Interviewer: What surface does this binder cover?

Designer: It covers a patch of the outer membrane lipoprotein Blc from Burkholderiales, made mostly of loops, with a short helix and parts of several strands. Aromatic and aliphatic side chains lie beside polar ones. The minibinder has 93 residues in four helices. All structures and binding effects here are computed, not measured.

Interviewer: The target sequence is: MKKVFALPLVMALAACASSQADLATQDDVDLNKYMGTWYEQARLPNSFQRECAGDVQADYVMEANKSITVTNRCQSTEGGVKEAVGEGRLSTSASPVDPAILEVRFAPKWLSWFPMVWGDYWIMKLEGDYQYSLVGTPDRQYLWVLSRDKQADKNTVNELLDYAASQGFAVEKVVQTNPEK

The starting binder is: GLTFKELKNKMMRMFSMGQGTEEEQLKIFVLLMLTYMEERGVELDEEKLKKEFIDKFDEIIKDFSEEEKKVYRRELNIFLKFLKEEIKKRKAQ

In silico complex, binder last:
């Protein structure tokens, strides 16, 4: 009953944000196996990583309530380590719910009800029994190749980038971002 | 001003890297939201938006500690101030 009063305005904003359904994702993802540390090996350039000089990593922890604590780290261009902590969750844009289709929030928690504070996080392809992950967005604006090891197999990274190209990503703009040991 | 894409990129940078003051972060969200609504032809109705945000805010925080509620109410007040100011500015154009 009380949701009817608020729905028209807010739902219109939410519906427009979530309508990109044509990107293929990895089948049968086990999110418990997906948790842990991932190192960035390649990305499409984006403005929010401009202040990262290298050593980009993400750490994912599944919480008891099934939310995911997301900790992003990188070596700062100004020296030292930059860190941001956010929340991941299963996207409601898929029916039925798909463990490969997630979304991530770094905005304040009281804004979490508002869909535009959630960024898309779609697991497009896993390789090597959760050793490599290709992550993208349905609008093809964001793309990452992630690996469990800091040293990645170049052939595997290139094969994942070739797959992303087949899915409409502008992989000619991708930068290779191997972390330093 | 800035386009929706430029505002979204700025918001993502500020929130994901902890950049900017709380006030600056909330202002960018207001700009992003109102720009999104205008691009879809949604009329900017200050009283309706204010009511929707307050009602949803109250629902979300009802079971939070009083200490947490105090912090979030301050953030809401800052947000509502910028919402009012920005709607006035856009309607004056």
């Amino acid at each position: 009953m009380k949701k009817v009063f608020a729905l028209p305005l807010v739902m219109a904003l939410a519906a427009c944000a979530s309508s990109q359904a044509d990107l293929a994702t990895q089948d049968d993802v086990d999110l418990n196996k997906y948790m842990g540390t991932w190192y960035e090996q390649a990305r499409l350039p984006n403005s929010f990583q401009r202040e990262c000089a290298g050593d980009v990593q993400a750490d994912y922890v599944m919480e008891a309530n099934k939310s995911i604590t997301v900790t992003n780290r990188c070596q700062s261009t100004e020296g030292g380590v930059k860190e941001a902590v956010g929340e991941g969750r299963l996207s409601t844009s898929a029916s039925p719910v798909d463990p490969a289709i997630l979304e991530v929030r770094f905005a304040p928690k009281w804004l979490s009800w508002f869909p535009m504070v959630w960024g898309d996080y779609w697991i497009m392809k896993l390789e090597g029994d959760y050793q490599y992950s290709l992550v993208g967005t349905p609008d093809r604006q964001y793309l990452w190749v992630l690996s469990r090891d800091k040293q990645a197999d170049k052939n595997t990274v290139n094969e994942l980038l070739d797959y992303a190209a087949s899915q409409g990503f502008a992989v000619e703009k991708v930068v290779q971002t191997n972390p330093e040991k | 001003g800035l386009t929706f894409k430029e505002l979204k990129n700025k918001m993502m940078r500020m929130f994901s890297m902890g950049q900017g003051t709380e006030e600056e972060q909330l202002k960018i969200f207001v700009l992003l939201m109102l720009t999104y609504m205008e691009e879809r032809g949604v009329e900017l109705d200050e009283e309706k938006l204010k009511k929707e945000f307050i009602d949803k805010f109250d629902e979300i925080i009802k079971d939070f500690s009083e200490e947490e509620k105090k912090v979030y109410r301050r953030e809401l007040n800052i947000f509502l101030k910028f919402l009012k100011e920005e709607i006035k500015k856009r309607k004056a154009q």

Each round is compared with the parent, the best design so far. What does Glu75→Ile do in the binder's fourth helix?

Designer: It is predicted to bind worse, so the parent stays. Glu75 lies against the target's Trp110 and hydrogen-bonds to it. Isoleucine cannot make that bond, which may explain the loss, but the variant has no reliable pose to inspect.

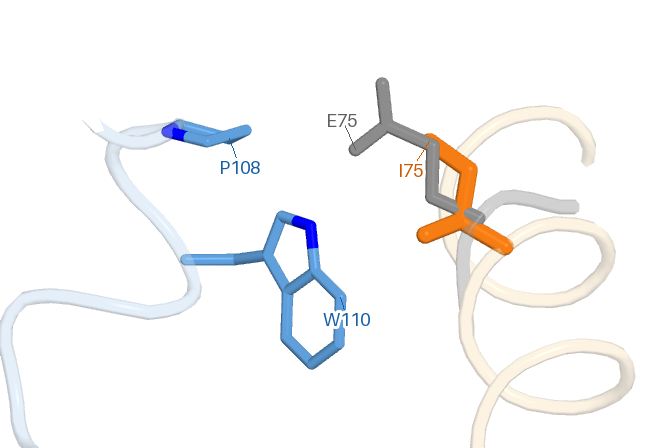
Binder Glu75→Ile near target Pro108 and Trp110, with the old side chain gray, the new one orange and target residues blue. Dashes in these pictures mark polar contacts in a single prediction; the text goes by what most predictions agree on, which may be fewer bonds.

Interviewer: What about Phe15→Ile in the first helix?

Designer: Predicted binding is about the same, and the swap is not kept. Phenylalanine touches the target's Phe106, Ala107 and Pro108, while isoleucine reaches only the first two. The pose shifts and binder Lys5 loses its hydrogen bond to target Gln141, apparently at little cost.

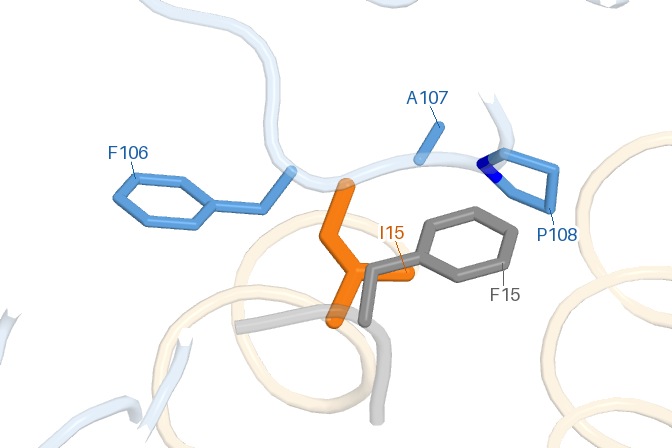
Binder Phe15→Ile beside target Phe106, Ala107 and Pro108.

Interviewer: And Ile60→Leu/Leu76→Met, in the third and fourth helices?

Designer: The modelled interaction holds steady, leaving the parent in place. Position 60 still meets the target's Trp113, and position 76 its Trp110. Each swap exchanges one hydrophobic side chain for another, which these broad rings seem to tolerate.

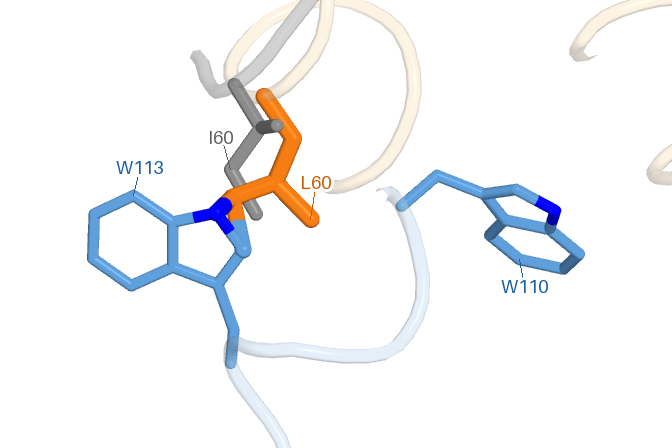
Binder Ile60→Leu with target Trp110 and Trp113.

Interviewer: How does Glu75→Phe fare?

Designer: The modelled interaction gets weaker, and glutamate stays. Again there is no dependable pose. A ring could in principle stack on the target's Trp110, but both hydrophobic replacements fall short, suggesting that the polar contact matters.

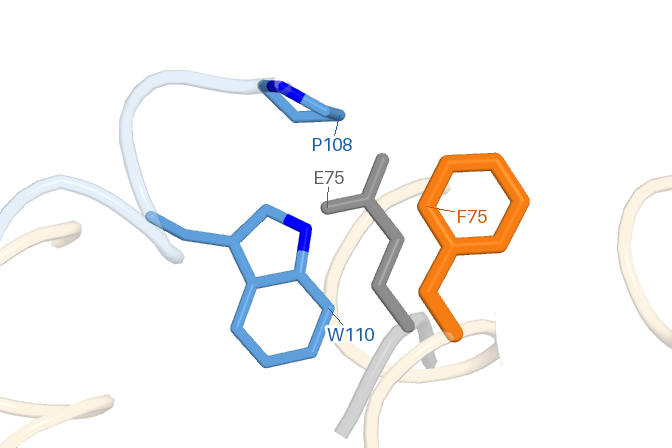
Binder Glu75→Phe near target Pro108 and Trp110.

Interviewer: What happens with Phe29→Leu in the second helix?

Designer: It is predicted to bind far better and becomes the parent. Phenylalanine contacts the target's Leu111, Phe114, Met116 and Val117, whereas leucine rests against Ala107. Elsewhere, binder Lys8 gains a hydrogen bond to the backbone of target Trp118, and binder Asn9 adds packing and a backbone hydrogen bond with target Tyr142. Binder Arg13 also no longer sits near the like-charged target Arg50, though the bond to target Gln141 goes. My inference is that the smaller side chain lets the whole binder settle more comfortably.

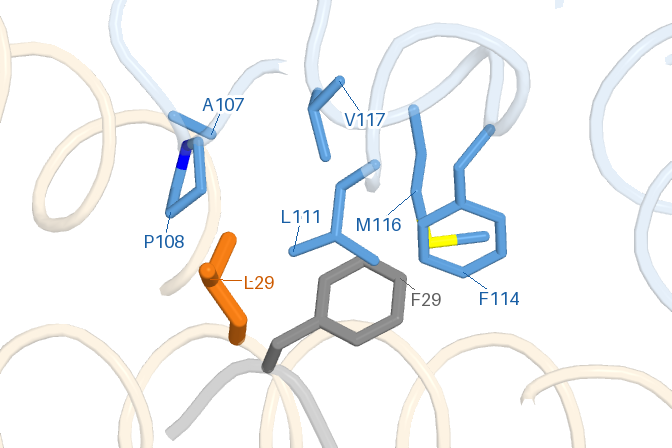
Binder Phe29→Leu among target Ala107, Leu111, Phe114, Met116 and Val117.

Interviewer: On that parent, what does Tyr72→Gln do in the fourth helix?

Designer: It makes no real difference to predicted binding, so tyrosine remains. Both residues lean on the target's Trp110, and binder Phe79 picks up target Leu111. An aromatic ring seems optional at position 72.

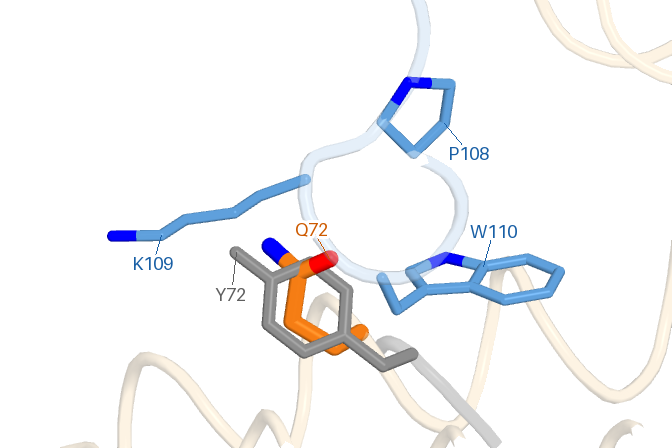
Binder Tyr72→Gln beside target Pro108, Lys109 and Trp110.

Interviewer: What about Phe15→Val/Glu52→Leu, in the first and third helices?

Designer: The pair is predicted to bind about as well as the parent and is set aside. Valine keeps only the target's Phe106, while Leu52 reaches its Trp113, where glutamate has no stable contact. The second helix gains packing, but binder Asn9 loses its backbone bond. Gains and losses may cancel.

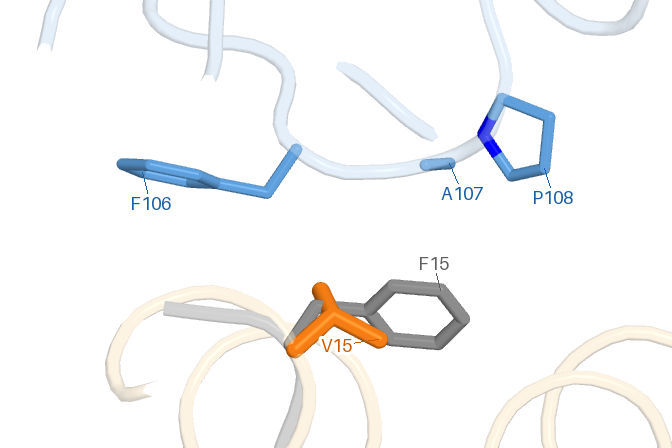
Binder Phe15→Val with target Phe106, Ala107 and Pro108.

Interviewer: And Ile60→Lys?

Designer: The modelled interaction is essentially unchanged, and isoleucine stays. Both touch the target's Trp110 and Trp113. Lysine's long hydrocarbon stem can lie along aromatic rings, which probably lets it stand in despite its charge.

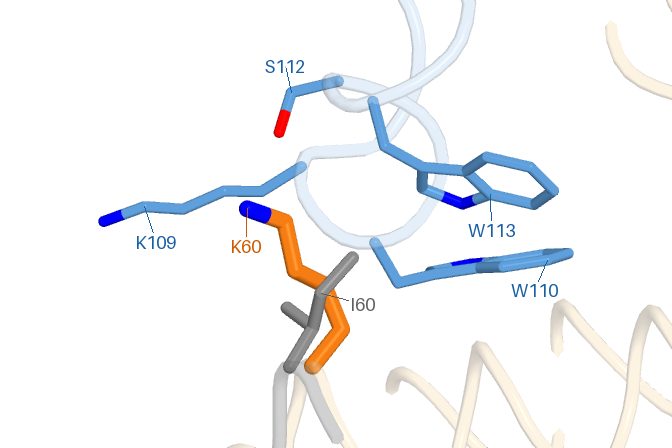
Binder Ile60→Lys near target Lys109, Trp110, Ser112 and Trp113.

Interviewer: What comes of Glu75→Phe/Leu76→Tyr?

Designer: That variant is predicted to bind far worse and is dropped. In the parent, both positions press against the target's Trp110, with Glu75 also hydrogen-bonding to it and touching target Pro108. No trustworthy pose emerges for the variant. Losing the bond while adding two bulky rings may spoil the fit, but tyrosine's own share is unknown.

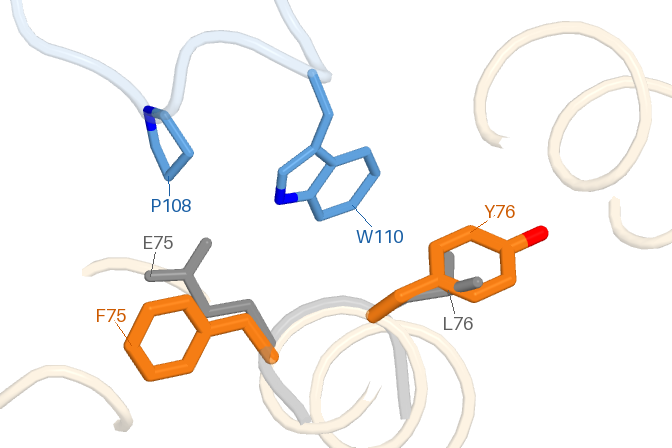
Binder Glu75→Phe/Leu76→Tyr laid onto the parent's pose, beside target Pro108 and Trp110.

Interviewer: How about Arg13→Glu/Phe15→Met, both in the first helix?

Designer: The modelled interaction gets much stronger, and both swaps carry forward. Arginine touches only the target's Asn46. Glutamate fits against its Asn46, Phe48 and Tyr142, and hydrogen-bonds to Tyr142 and to both the side chain and backbone of Ser47. Met15 keeps target Phe106 and Ala107 but gives up Pro108. The shorter residue at 13 plausibly suits this partly polar patch, though neither swap can take the credit alone.

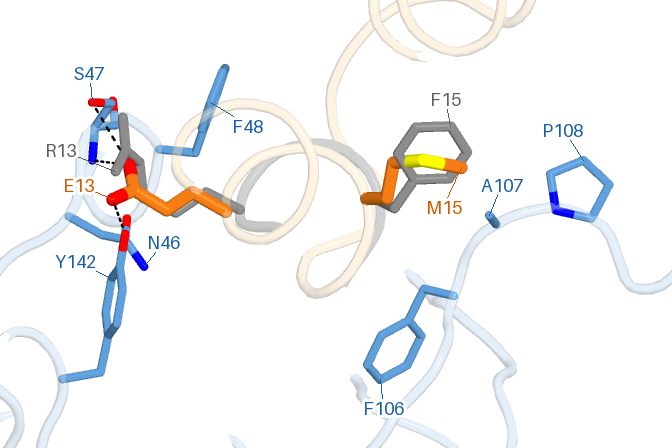
Binder Arg13→Glu/Phe15→Met with target Asn46, Ser47, Phe48, Phe106, Ala107, Pro108 and Tyr142.

Interviewer: What does Glu13→Gln do from there?

Designer: Predicted binding stays level, and the parent keeps glutamate. Glutamine still contacts the target's Asn46 and Phe48 but loses the hydrogen bonds and the Tyr142 contact. So neither those bonds nor the negative charge appears essential. If position 13 contributes to the previous round's gain, removing arginine may be what counts.

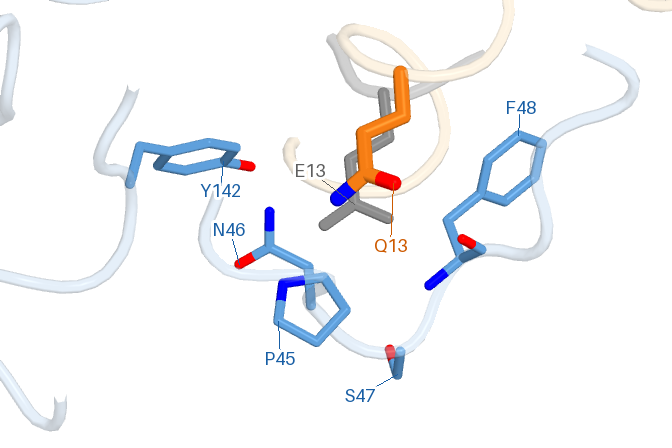
Binder Glu13→Gln near target Asn46, Ser47, Phe48 and Tyr142.

Interviewer: And Met12→Ile/Phe57→His, in the first and third helices?

Designer: Together they leave modelled binding much as it is, and neither is kept. Position 12 trades the target's Gly119 for Tyr142, which loses its hydrogen bond to binder Glu13. His57 retains phenylalanine's contact with target Trp110 and adds Trp113, as another flat ring reasonably might.

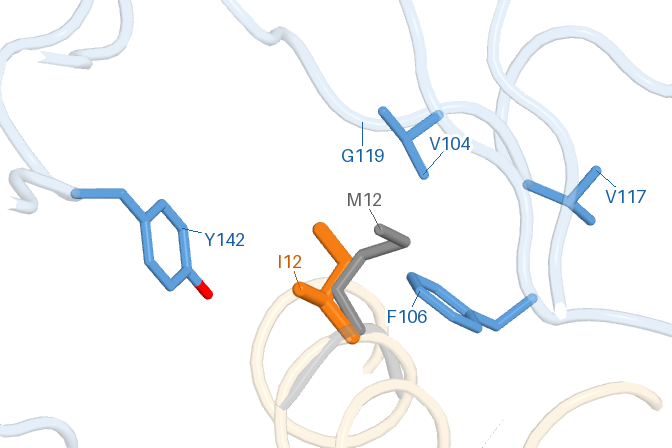
Binder Met12→Ile among target Val104, Phe106, Val117, Gly119 and Tyr142.

Interviewer: What about Leu32→Met in the second helix?

Designer: There is no appreciable change in predicted binding, so leucine stays. Either hydrophobic side chain covers the target's Met116. A salt bridge appears between binder Lys5 and target Asp139, without evident benefit.

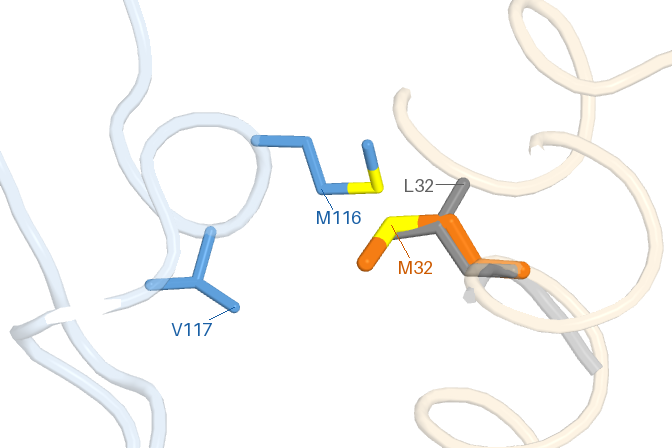
Binder Leu32→Met beside target Met116 and Val117, with the parent laid onto the new pose.

Interviewer: How does Phe4→Ala fare in the first helix?

Designer: It is predicted to bind better and becomes the parent. Phenylalanine sits against the target's Met116, which alanine only grazes. Binder Lys8 now lies on Met116, binder Glu13 adds packing with target Ser47, and binder Lys5 pairs with target Asp139, although binder Asn9 loses its hydrogen bond to target Tyr142. Removing the ring may give its neighbours room. The salt bridge alone is an unlikely explanation, since it also appears in the previous round.

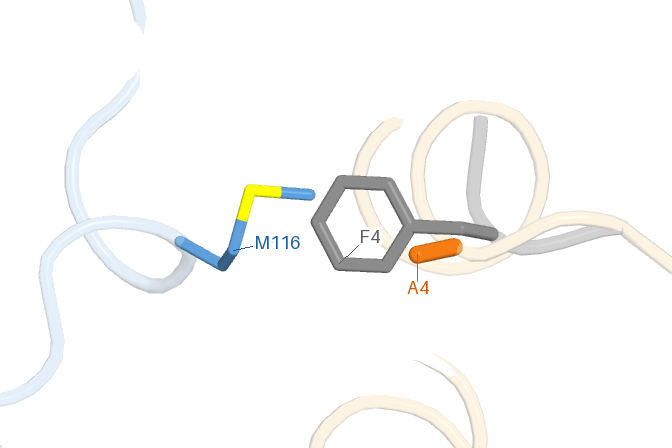
Binder Phe4→Ala next to target Met116.

Interviewer: What does Gln19→Gly do in the loop after that helix?

Designer: The modelled interaction is about equal, and glutamine remains. It touches the target's Glu51 and bonds to its backbone, whereas glycine only brushes target Phe48 and Glu51. Its neighbours may compensate: binder Met17 reaches Phe48, and the backbone of binder Gly18 bonds to target Lys82.

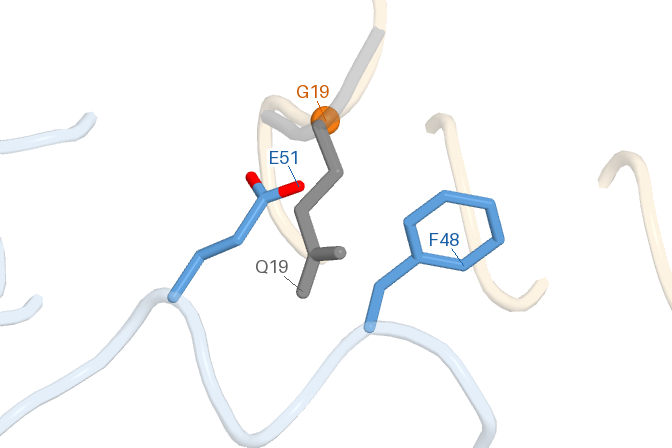
Binder Gln19→Gly near target Phe48 and Glu51, with the parent laid onto the new pose.

Interviewer: And Lys8→Leu in the first helix?

Designer: The modelled interaction gets weaker, so lysine stays. Leucine keeps the target's Met116 and adds Val117, but cannot hydrogen-bond to the backbone of Trp118. Binder Leu32 also loses target Phe114. Extra hydrophobic contact apparently does not replace lysine's polar tip.

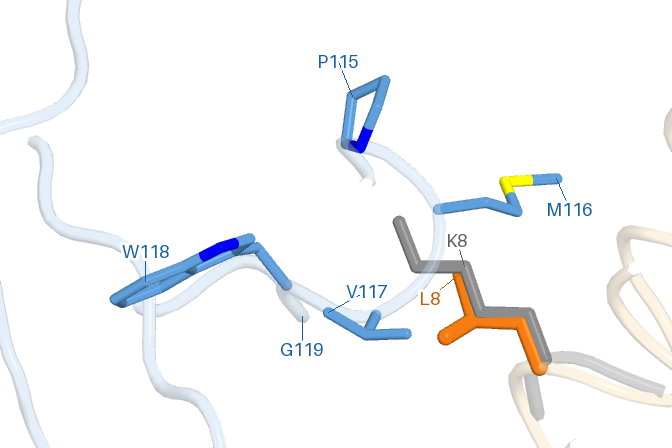
Binder Lys8→Leu with target Met116, Val117 and Trp118.

Interviewer: Which design ranks best overall?

Designer: The one carrying Phe4→Ala/Arg13→Glu/Phe15→Met/Phe29→Leu. It is predicted to bind far better than the start, with a confidently modelled interface. Its sequence is: GLTAKELKNKMMEMMSMGQGTEEEQLKILVLLMLTYMEERGVELDEEKLKKEFIDKFDEIIKDFSEEEKKVYRRELNIFLKFLKEEIKKRKAQ

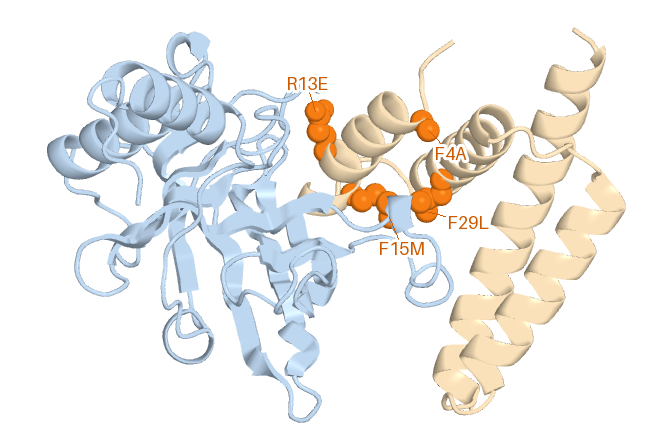
The whole final complex, with the target pale blue, the binder pale orange and side chains that differ from the start as orange spheres.

Interviewer: So what does this target want from a binder?

Designer: The predictions favor hydrophobic cover for the target's Trp110, Trp113, Phe114 and Met116, supplied by binder positions including 32, 33, 36, 53, 57, 60, 72, 76 and 79. Several accept alternatives that preserve the packing. Binder position 15 is similarly tolerant of different hydrophobic residues against target Phe106.

They also favor particular polar partners: binder Glu75 for target Trp110, and binder Lys8 for the backbone of target Trp118. Hydrophobic replacements at either are best avoided. At binder position 13, facing target Asn46 and Phe48, glutamate and glutamine do comparably well alongside Met15.

Finally, they favor less bulk at binder positions 4 and 29, with alanine and leucine preferred to phenylalanine. A large ring there makes contacts of its own, but seems to keep the rest of the binder from fitting as well.